Client: The target is an MmcQ/YjbR family DNA-binding protein from Phenylobacterium sp., with this sequence: MKVRFCNDGSSRMVSADDFRQMALSLPRAVEKQVLGSQEFRIRDKASATVGWPEPGWAVVRLTPKDQAAFMGKSPALSPEPGGRGRRGVTRVRLAGLDAGLMAPLVQAAWRLVHDASQARA

The starting nanobody, numbered sequentially along the chain, is: QVQLVESGGGLVQAGGSLRLSCAASGYSISLYRMGWYRQAPGKERELVAGISPSGENTYYADSVKGRFTISRDNAKNTVYLQMNSLKPEDTAVYYCAAAPPLPGPDLYWGQGTQVTVSS

Folding the sequences together gives this model.
């Protein structure tokens, strides 16, 4: 059994701005404001949102396989209610997200949408 | 399947008030971010106000802040826009909009309700 210990001497919380900067660093990603939240889109398809459902939260699109893998690593992740959650749409509580998981998470969401948009091209 | 129906628009004198309603059907709005957009003749549609699914967080365009109030009644599946101290520049077609938690299709839109503010 593997036990994970966190040393709070350098505790880091993921901010909305941290999430935003990471999302916008990825190729072809653009930001769009939607009803007061920020969506990050690749060829007009959103991969993630920050500020949803409320401040301090984000939502990412993942495959169901990636959703399960990330949820196994962090309790800050939970599926969206209903069919969207079963298809991989995942809520992220930023204050509880390990900073080391943010970039892989955002990249996985970007990859899903980027690969889908390339297949249609 | 999702339908949004606006009501409460009309003609009002400057300084007056109107309350817009948006009744939703085909889904529960309790899971959706809701809001109002408006479009004046010859202009692009612009966001006026938004409200989180729980109603705890709101957003207002600078031009309406302090005059307009968005609210929701999830039990009645309805969103409201209280518009006070109306000005001629508030004249527009007002559209109710709904955003799913993350993206499927574009925003769901109502058909719009005309608001006309005369001086």
């Amino acid at each position: 059994m593997k036990v994970r210990f966190c040393n709070d001497g350098s505790s880091r919380m993921v901010s909305a701005d941290d999430f935003r900067q990471m999302a916008l660093s990825l190729p072809r990603a653009v930001e769009k404001q939607v009803l007061g939240s920020q969506e990050f889109r690749i060829r007009d398809k959103a991969s993630a949102t920050v500020g949803w459902p409320e401040p301090g939260w984000a939502v990412v699109r993942l495959t169901p396989k990636d959703q399960a893998a990330f949820m196994g690593k962090s309790p800050a992740l939970s599926p969206e209610p209903g069919g969207r959650g079963r298809r991989g749409v995942t809520r992220v509580r930023l204050a509880g997200l390990d900073a080391g998981l943010m970039a892989p998470l955002v990249q996985a969401a970007w990859r899903l949408v980027h690969d889908a948009s390339q297949a249609r091209a | 399947q999702v339908q949004l129906v606006e009501s409460g628009g009309g003609l009002v004198q400057a300084g007056g008030s109107l309350r817009l309603s948006c009744a939703a059907s085909g889904y529960s709005i309790s899971l959706y971010r809701m809001g109002w957009y408006r479009q004046a003749p010859g202009k692009e549609r612009e966001l006026v106000a938004g409200i989180s699914p729980s109603g705890e967080n709101t957003y207002y365009a600078d031009s309406v802040k302090g005059r307009f109030t968005i609210s929701r009644d999830n039990a009645k599946n309805t969103v409201y826009l209280q518009m006070n101290s109306l000005k001629p520049e508030d004249t527009a077609v007002y559209y109710c909009a709904a955003a799913p938690p993350l993206p499927g299709p574009d925003l769901y839109w109502g058909q719009g309700t005309q608001v006309t503010v005369s001086s």

Consultant: All structures and binding outcomes here come from computation, and none has been measured.

Client: What does Gly35Leu/Pro103Leu/Pro105Leu do to the starting design?

Consultant: It ranks far lower, with no reliably placed complex. Beforehand, CDR1's Gly35 grazes target Leu35, while in CDR3 Pro103 rests against target Ala46 and Arg61, and Pro105 brushes target Arg84. Three leucines may crowd the interface or loosen CDR3, but their effects cannot be separated. The starting design remains the parent.

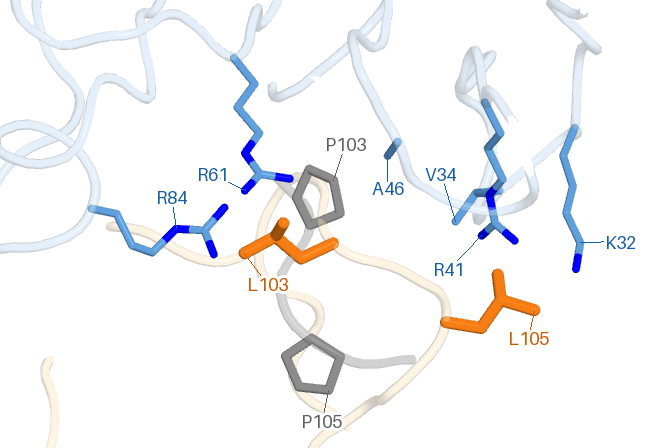
Pro103Leu and Pro105Leu near target Ala46, Arg61 and Arg84, with old side chains gray, new ones orange and target residues blue. Only one of the repeated predictions is pictured each time, with dashes for its possible hydrogen bonds; the discussion ignores those that don't recur across predictions.

Client: And Leu31Ser/Gly104Pro?

Consultant: This comes out ahead in the prediction and becomes the parent. In CDR1, position 31 only skims target Trp52 with either side chain. In CDR3, Gly104 hardly meets target Arg84, whereas Pro104 makes a backbone hydrogen bond to it. Neighbouring Pro103 trades packing against target Arg61 for a backbone hydrogen bond. Proline may hold the loop in a useful shape, though Ser31 could also contribute.

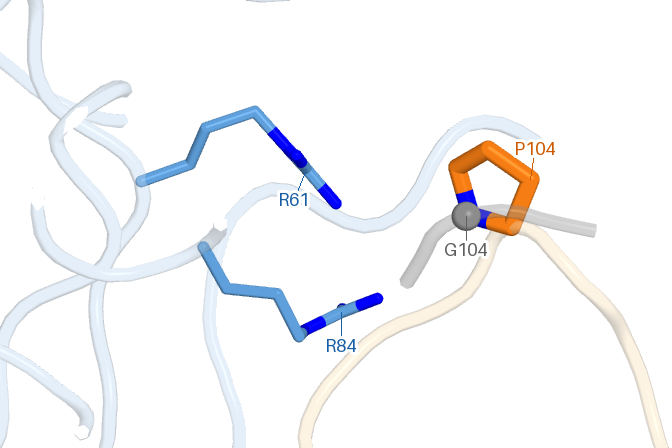
Gly104Pro with target Arg61 and Arg84.

Client: What about Pro53Tyr/Pro101Leu?

Consultant: The predicted effect is strongly negative, and the binder's position becomes uncertain. In the parent, both prolines lie against target Trp52, with CDR2's Pro53 also meeting target Pro53 and CDR3's Pro101 meeting target Glu80. Compact rings probably suit this aromatic surface better than larger side chains, though either mutation could be responsible.

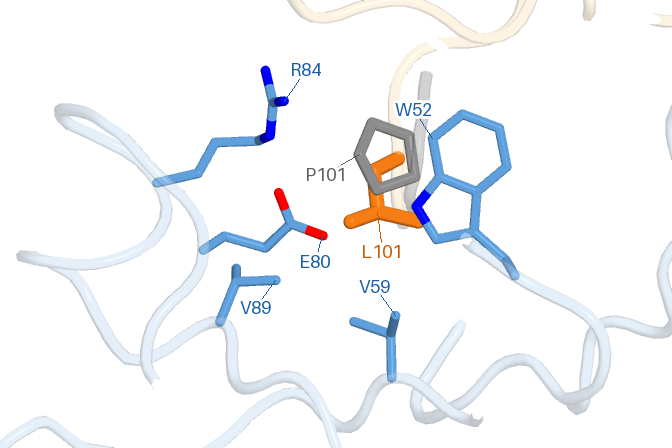
Pro101Leu with target Trp52, Val59, Glu80, Arg84 and Val89.

Client: How does Gly50Met/Asp106Lys fare?

Consultant: It ranks lower. Met50 in CDR2 presses against target Leu35, which glycine only grazes, but binder Leu47, Pro53 and Tyr59 lose packing contacts. In CDR3, Asp106's salt bridge to target Arg41 disappears, and lysine finds no lasting partner. A positive charge seems ill suited beside that arginine, and methionine's bulk may also displace its neighbours.

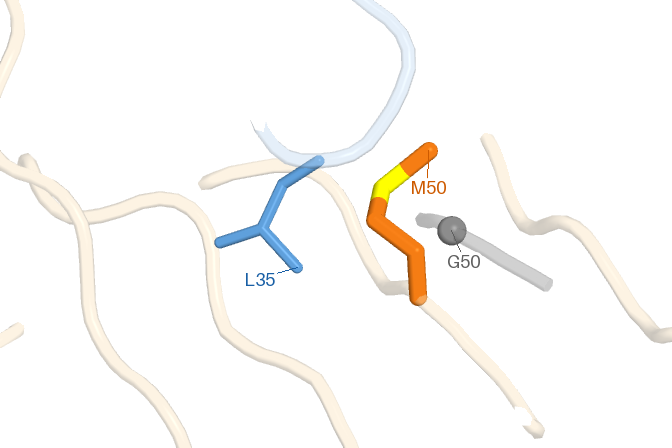
Gly50Met beside target Leu35.

Client: What happens with Pro103Ser alone?

Consultant: The design falls behind in the prediction. Binder Pro103 sits against target Glu39 and Ala46 and bonds to target Arg61 through its backbone. Serine makes a backbone hydrogen bond to Glu39 instead, and binder Leu102 takes over the Arg61 bond. Both Leu102 and Pro104 lose their backbone bonds to target Arg84, suggesting an unhelpful loop shift in this parent.

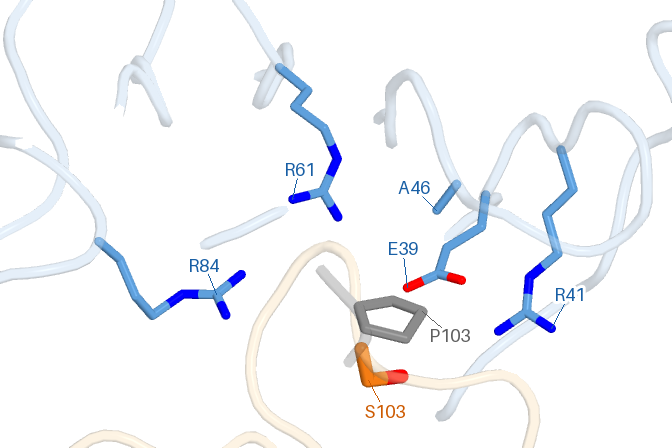
Pro103Ser among target Glu39, Ala46, Arg61 and Arg84.

Client: And Ser54Lys/Pro103Val?

Consultant: The predicted effect is negative. CDR2's Ser54 hydrogen-bonds to target Glu54, while lysine holds no stable contact despite its complementary charge. Val103 gives up proline's contacts for packing against target Val34 and a backbone bond to target Glu39. Binder Asp106 also loses its salt bridge, and binder Leu107 leaves target Leu35. Either mutation could account for the drop.

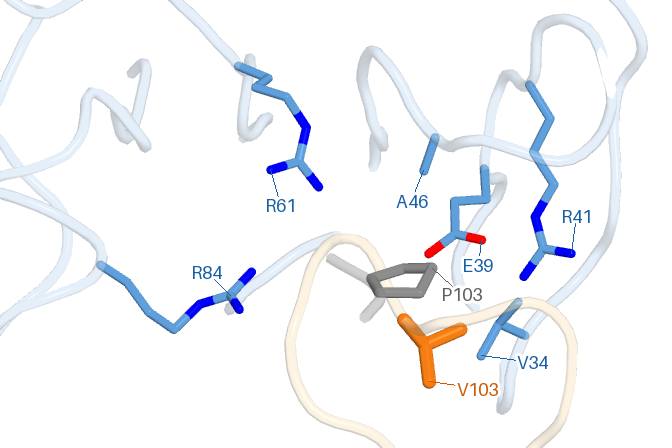
Pro103Val with target Val34, Glu39, Ala46 and Arg61.

Client: What does Asn57Arg/Pro103Gln/Pro105Gln give?

Consultant: It comes out far behind in the prediction, without a dependable binding arrangement. The parent's Asn57, in CDR2, lies against target Pro55, and its Pro103 and Pro105 face the patch formed by target Glu39, Arg61 and Arg84. Three long, flexible side chains may be hard to accommodate, but no new contacts can be trusted to explain it.

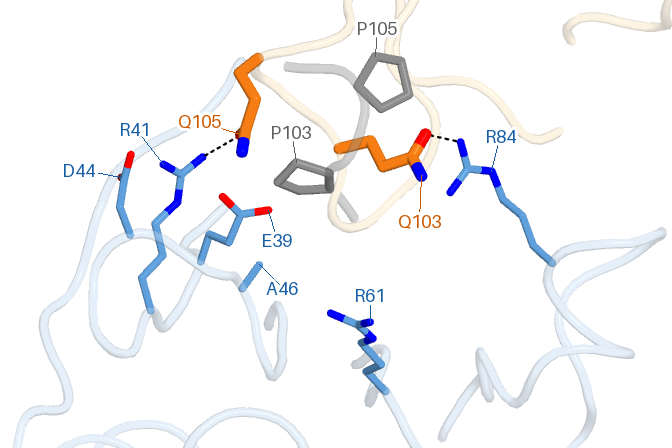
Pro103Gln and Pro105Gln near target Glu39, Ala46, Arg61 and Arg84.

Client: What about Arg33Pro?

Consultant: That ranks far lower, and no convincing complex emerges. CDR1's Arg33 lies against target Leu35 and Trp52, hydrogen-bonds to target Ser37 and forms a salt bridge with target Glu39. Proline has neither the reach nor the charge for this and may distort the backbone too. As a lone mutation, it points to Arg33 as an anchor.

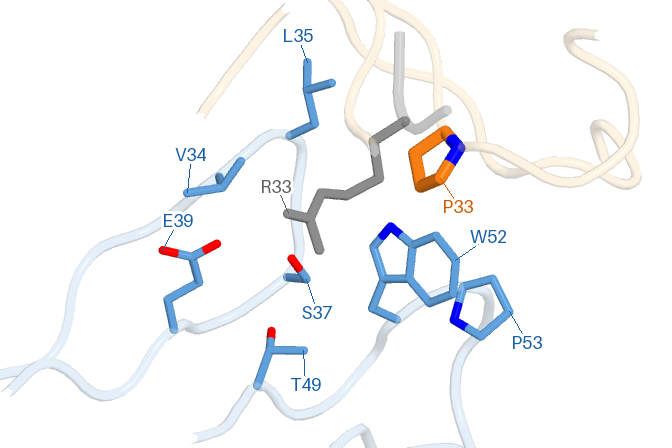
Arg33Pro with target Leu35, Ser37, Glu39 and Trp52.

Client: How about Ser52Ile?

Consultant: Its predicted effect is negative. Ser52 in CDR2 hydrogen-bonds to target Glu54. Isoleucine cannot, and it makes only glancing contact with target Leu35, Gly36 and Ser37. A small hydroxyl side chain appears more useful here than hydrophobic bulk.

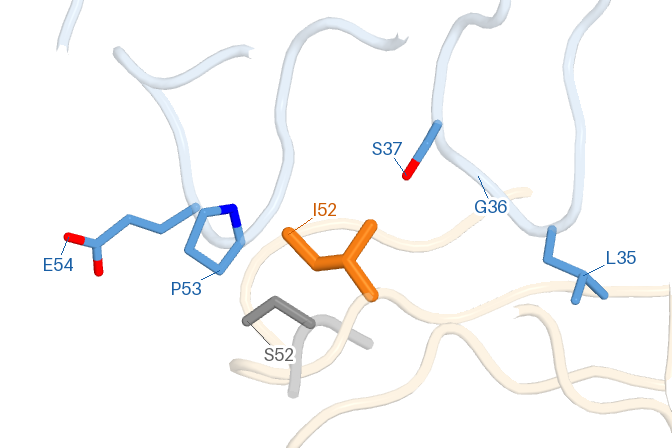
Ser52Ile with target Leu35, Gly36, Ser37 and Glu54.

Client: And Leu107Ile?

Consultant: It ranks higher and is carried forward as the parent. CDR3's Leu107 touches target Val34 and Leu35, and isoleucine keeps only Leu35. Binder Pro101 gains a backbone hydrogen bond to target Thr49, while binder Leu47 and Leu102 shed some packing. Branching nearer the backbone may settle the loop differently, but the contacts do not clearly explain the gain.

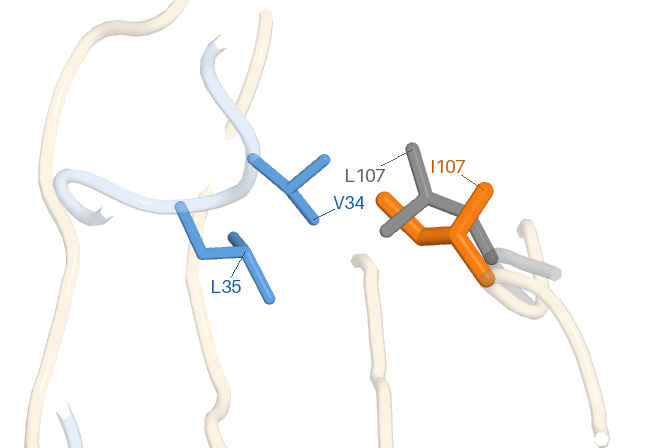
Leu107Ile beside target Val34 and Leu35.

Client: What does Pro103Ser do on this parent?

Consultant: Here it lands far behind in the prediction. Serine bonds to target Glu39 through both backbone and side chain, replacing proline's contacts with target Glu39, Ala46 and Arg61. However, binder Pro101 switches its backbone bond from target Thr49 to Arg84, and binder Asp106 loses its salt bridge to target Arg41. The new bonds apparently fail to offset the rearrangement.

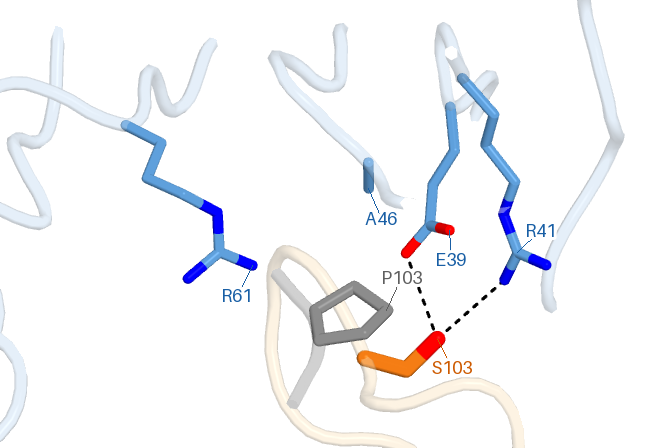
Pro103Ser with target Glu39, Arg41, Ala46 and Arg61.

Client: What about Arg33Lys/Gly35Ala/Pro53Gly?

Consultant: The predicted effect is heavily negative, leaving the docking unresolved. Lysine keeps the charge of binder Arg33 but lacks its broad hydrogen-bonding tip, which may matter at target Ser37. Alanine adds bulk near target Leu35, and glycine removes the ring that meets target Pro53. Any of these could contribute.

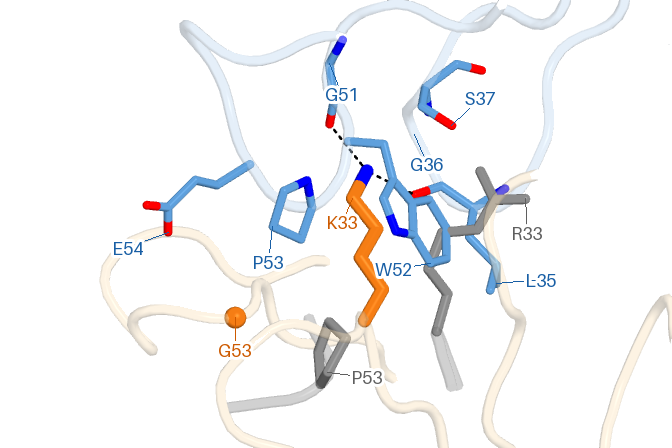
Arg33Lys and Pro53Gly near target Leu35, Ser37, Trp52 and Pro53.

Client: How does Pro100Gly do?

Consultant: It ranks lower. CDR3's Pro100 only brushes target Arg84, and glycine only brushes target Trp52, so the effect is probably indirect. Binder Pro101 loses its bond to target Thr49, and binder Ile107 moves from target Leu35 to Val34. Added flexibility may let this version of the loop drift.

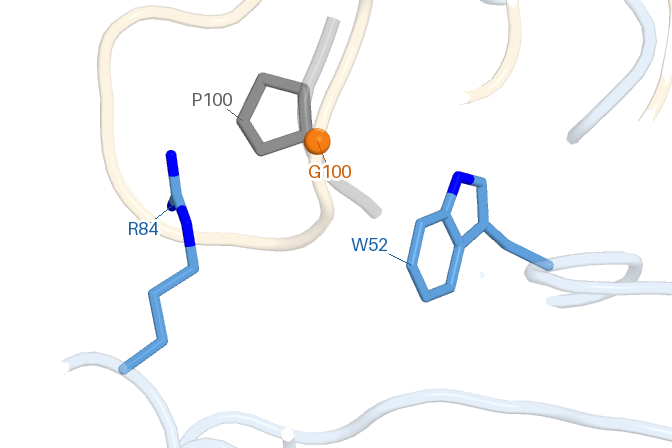
Pro100Gly with target Trp52 and Arg84.

Client: And Gly35Pro?

Consultant: The design drops far behind in the prediction, with no trustworthy placement on the target. Binder Gly35 has little contact with target Leu35, but having no side chain may leave room for that leucine. Proline could fill the space or disrupt the binder's strand. The leucine and alanine variants fit a need for room, though both came with other mutations.

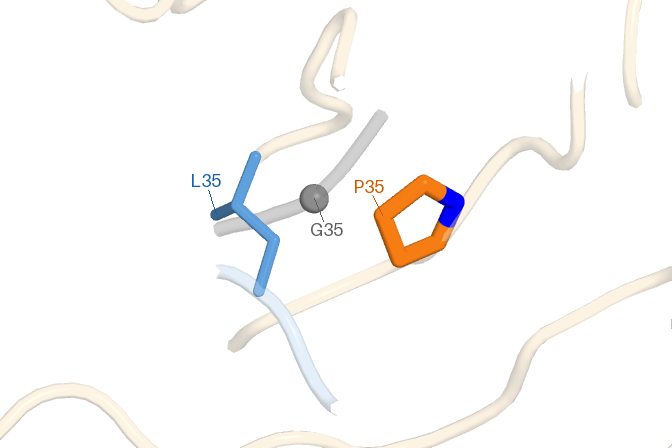
Gly35Pro beside target Leu35.

Client: What happens with Ala97Gly/Asp106Thr?

Consultant: It ranks much lower. Position 97, at the base of CDR3, grazes target Leu35 before and after. Threonine loses Asp106's salt bridge to target Arg41 and gains no regular partner, while binder Pro101 loses its bond to target Thr49. Together with the lysine variant, this suggests an acid is useful at 106, although neither step isolates it.

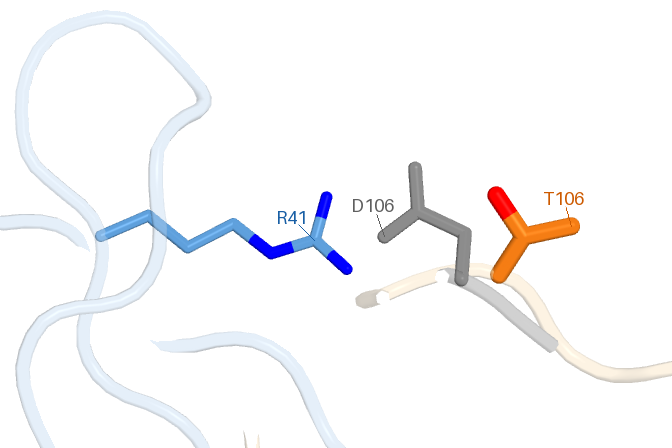
Asp106Thr near target Arg41.

Client: What about Pro103Ala?

Consultant: The predicted effect is negative. Alanine only skims target Glu39 and Arg84, losing proline's packing and its backbone bond to target Arg61, which passes to binder Leu102. Binder Asp106 and Ile107 also lose their contacts with target Arg41 and Leu35, respectively. Position 103 seems to influence how the whole loop sits.

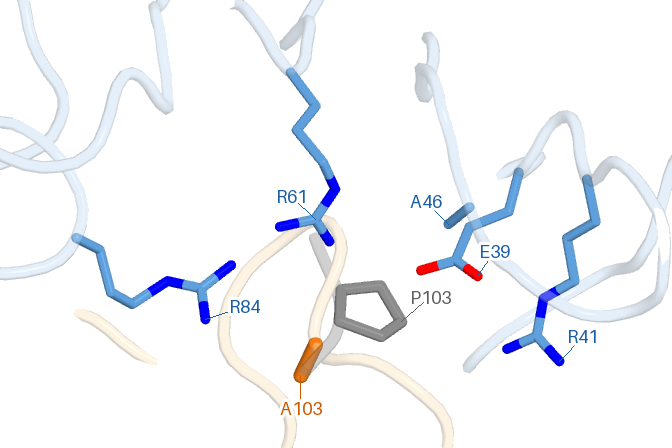
Pro103Ala with target Glu39, Ala46, Arg61 and Arg84.

Client: And Glu56Arg/Pro100Gly/Pro103Ser?

Consultant: This combination comes out ahead in the prediction and becomes the parent. CDR2's Glu56 sits near target Glu54, a like charge. Arginine removes that pairing without forming a persistent contact. Gly100 lightly touches target Trp52 and Arg84, and Ser103 trades proline's contacts for backbone and side-chain bonds to target Glu39. Binder Ser31 gains a backbone bond to target Arg84.

Pro100Gly and Pro103Ser each rank lower alone on the same parent. Relief of charge repulsion may outweigh their costs, or the two loop mutations may work together. Glu56Arg is never tested alone, so the cause remains open.

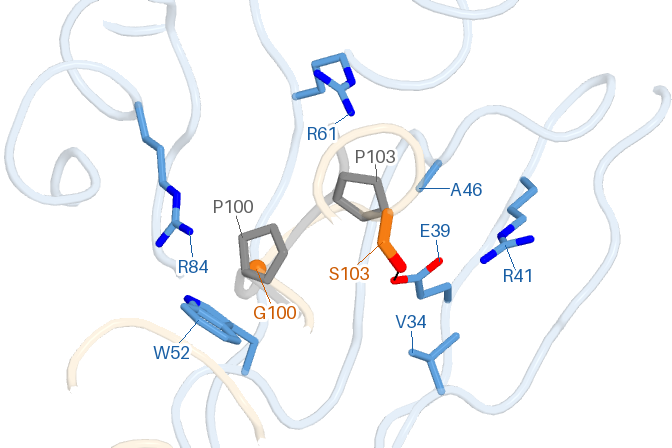
Pro103Ser and Pro100Gly with target Glu39, Trp52, Arg61 and Arg84.

Client: Which design is best overall?

Consultant: That one, which ranks far higher than the start and has a confidently predicted interface. It carries Leu31Ser/Glu56Arg/Pro100Gly/Pro103Ser/Gly104Pro/Leu107Ile.

Its sequence is: QVQLVESGGGLVQAGGSLRLSCAASGYSISSYRMGWYRQAPGKERELVAGISPSGRNTYYADSVKGRFTISRDNAKNTVYLQMNSLKPEDTAVYYCAAAGPLSPPDIYWGQGTQVTVSS

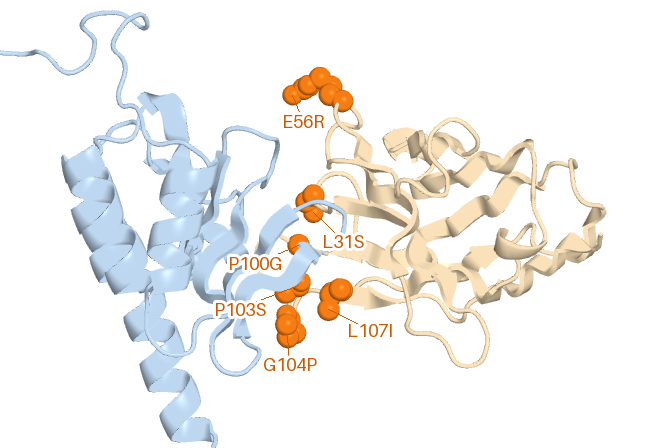
The whole final complex, with the target pale blue, the binder pale orange and side chains that differ from the start as orange spheres.

Client: What does this target want from a binder?

Consultant: The predictions favor arginine at binder position 33, reaching target Val34, Leu35, Ser37, Glu39 and Trp52. Around target Leu35, they favor binder Tyr37, Leu47 and Ala97, with glycine at 35 apparently leaving room. Target Glu54 is met by small polar side chains, binder Ser52, Ser54 and Asn57, preferably without an acid at 56. Binder Pro53 and Pro101 lie against target Trp52, and binder Leu102 covers a largely hydrophobic patch including target Ala46, Ala48, Val59 and Val89.

In the rest of CDR3, the predictions favor isoleucine over leucine at 107, Pro104 as introduced with Ser31, and aspartate at 106, whose salt bridge is to target Arg84 in the final design. Serine at 103 is favored only alongside Arg56 and Gly100, and otherwise proline is preferred.

They disfavor proline at 33 or 35, hydrophobic bulk at 52, and combinations that remove the acid at 106 or replace the interface prolines with larger side chains.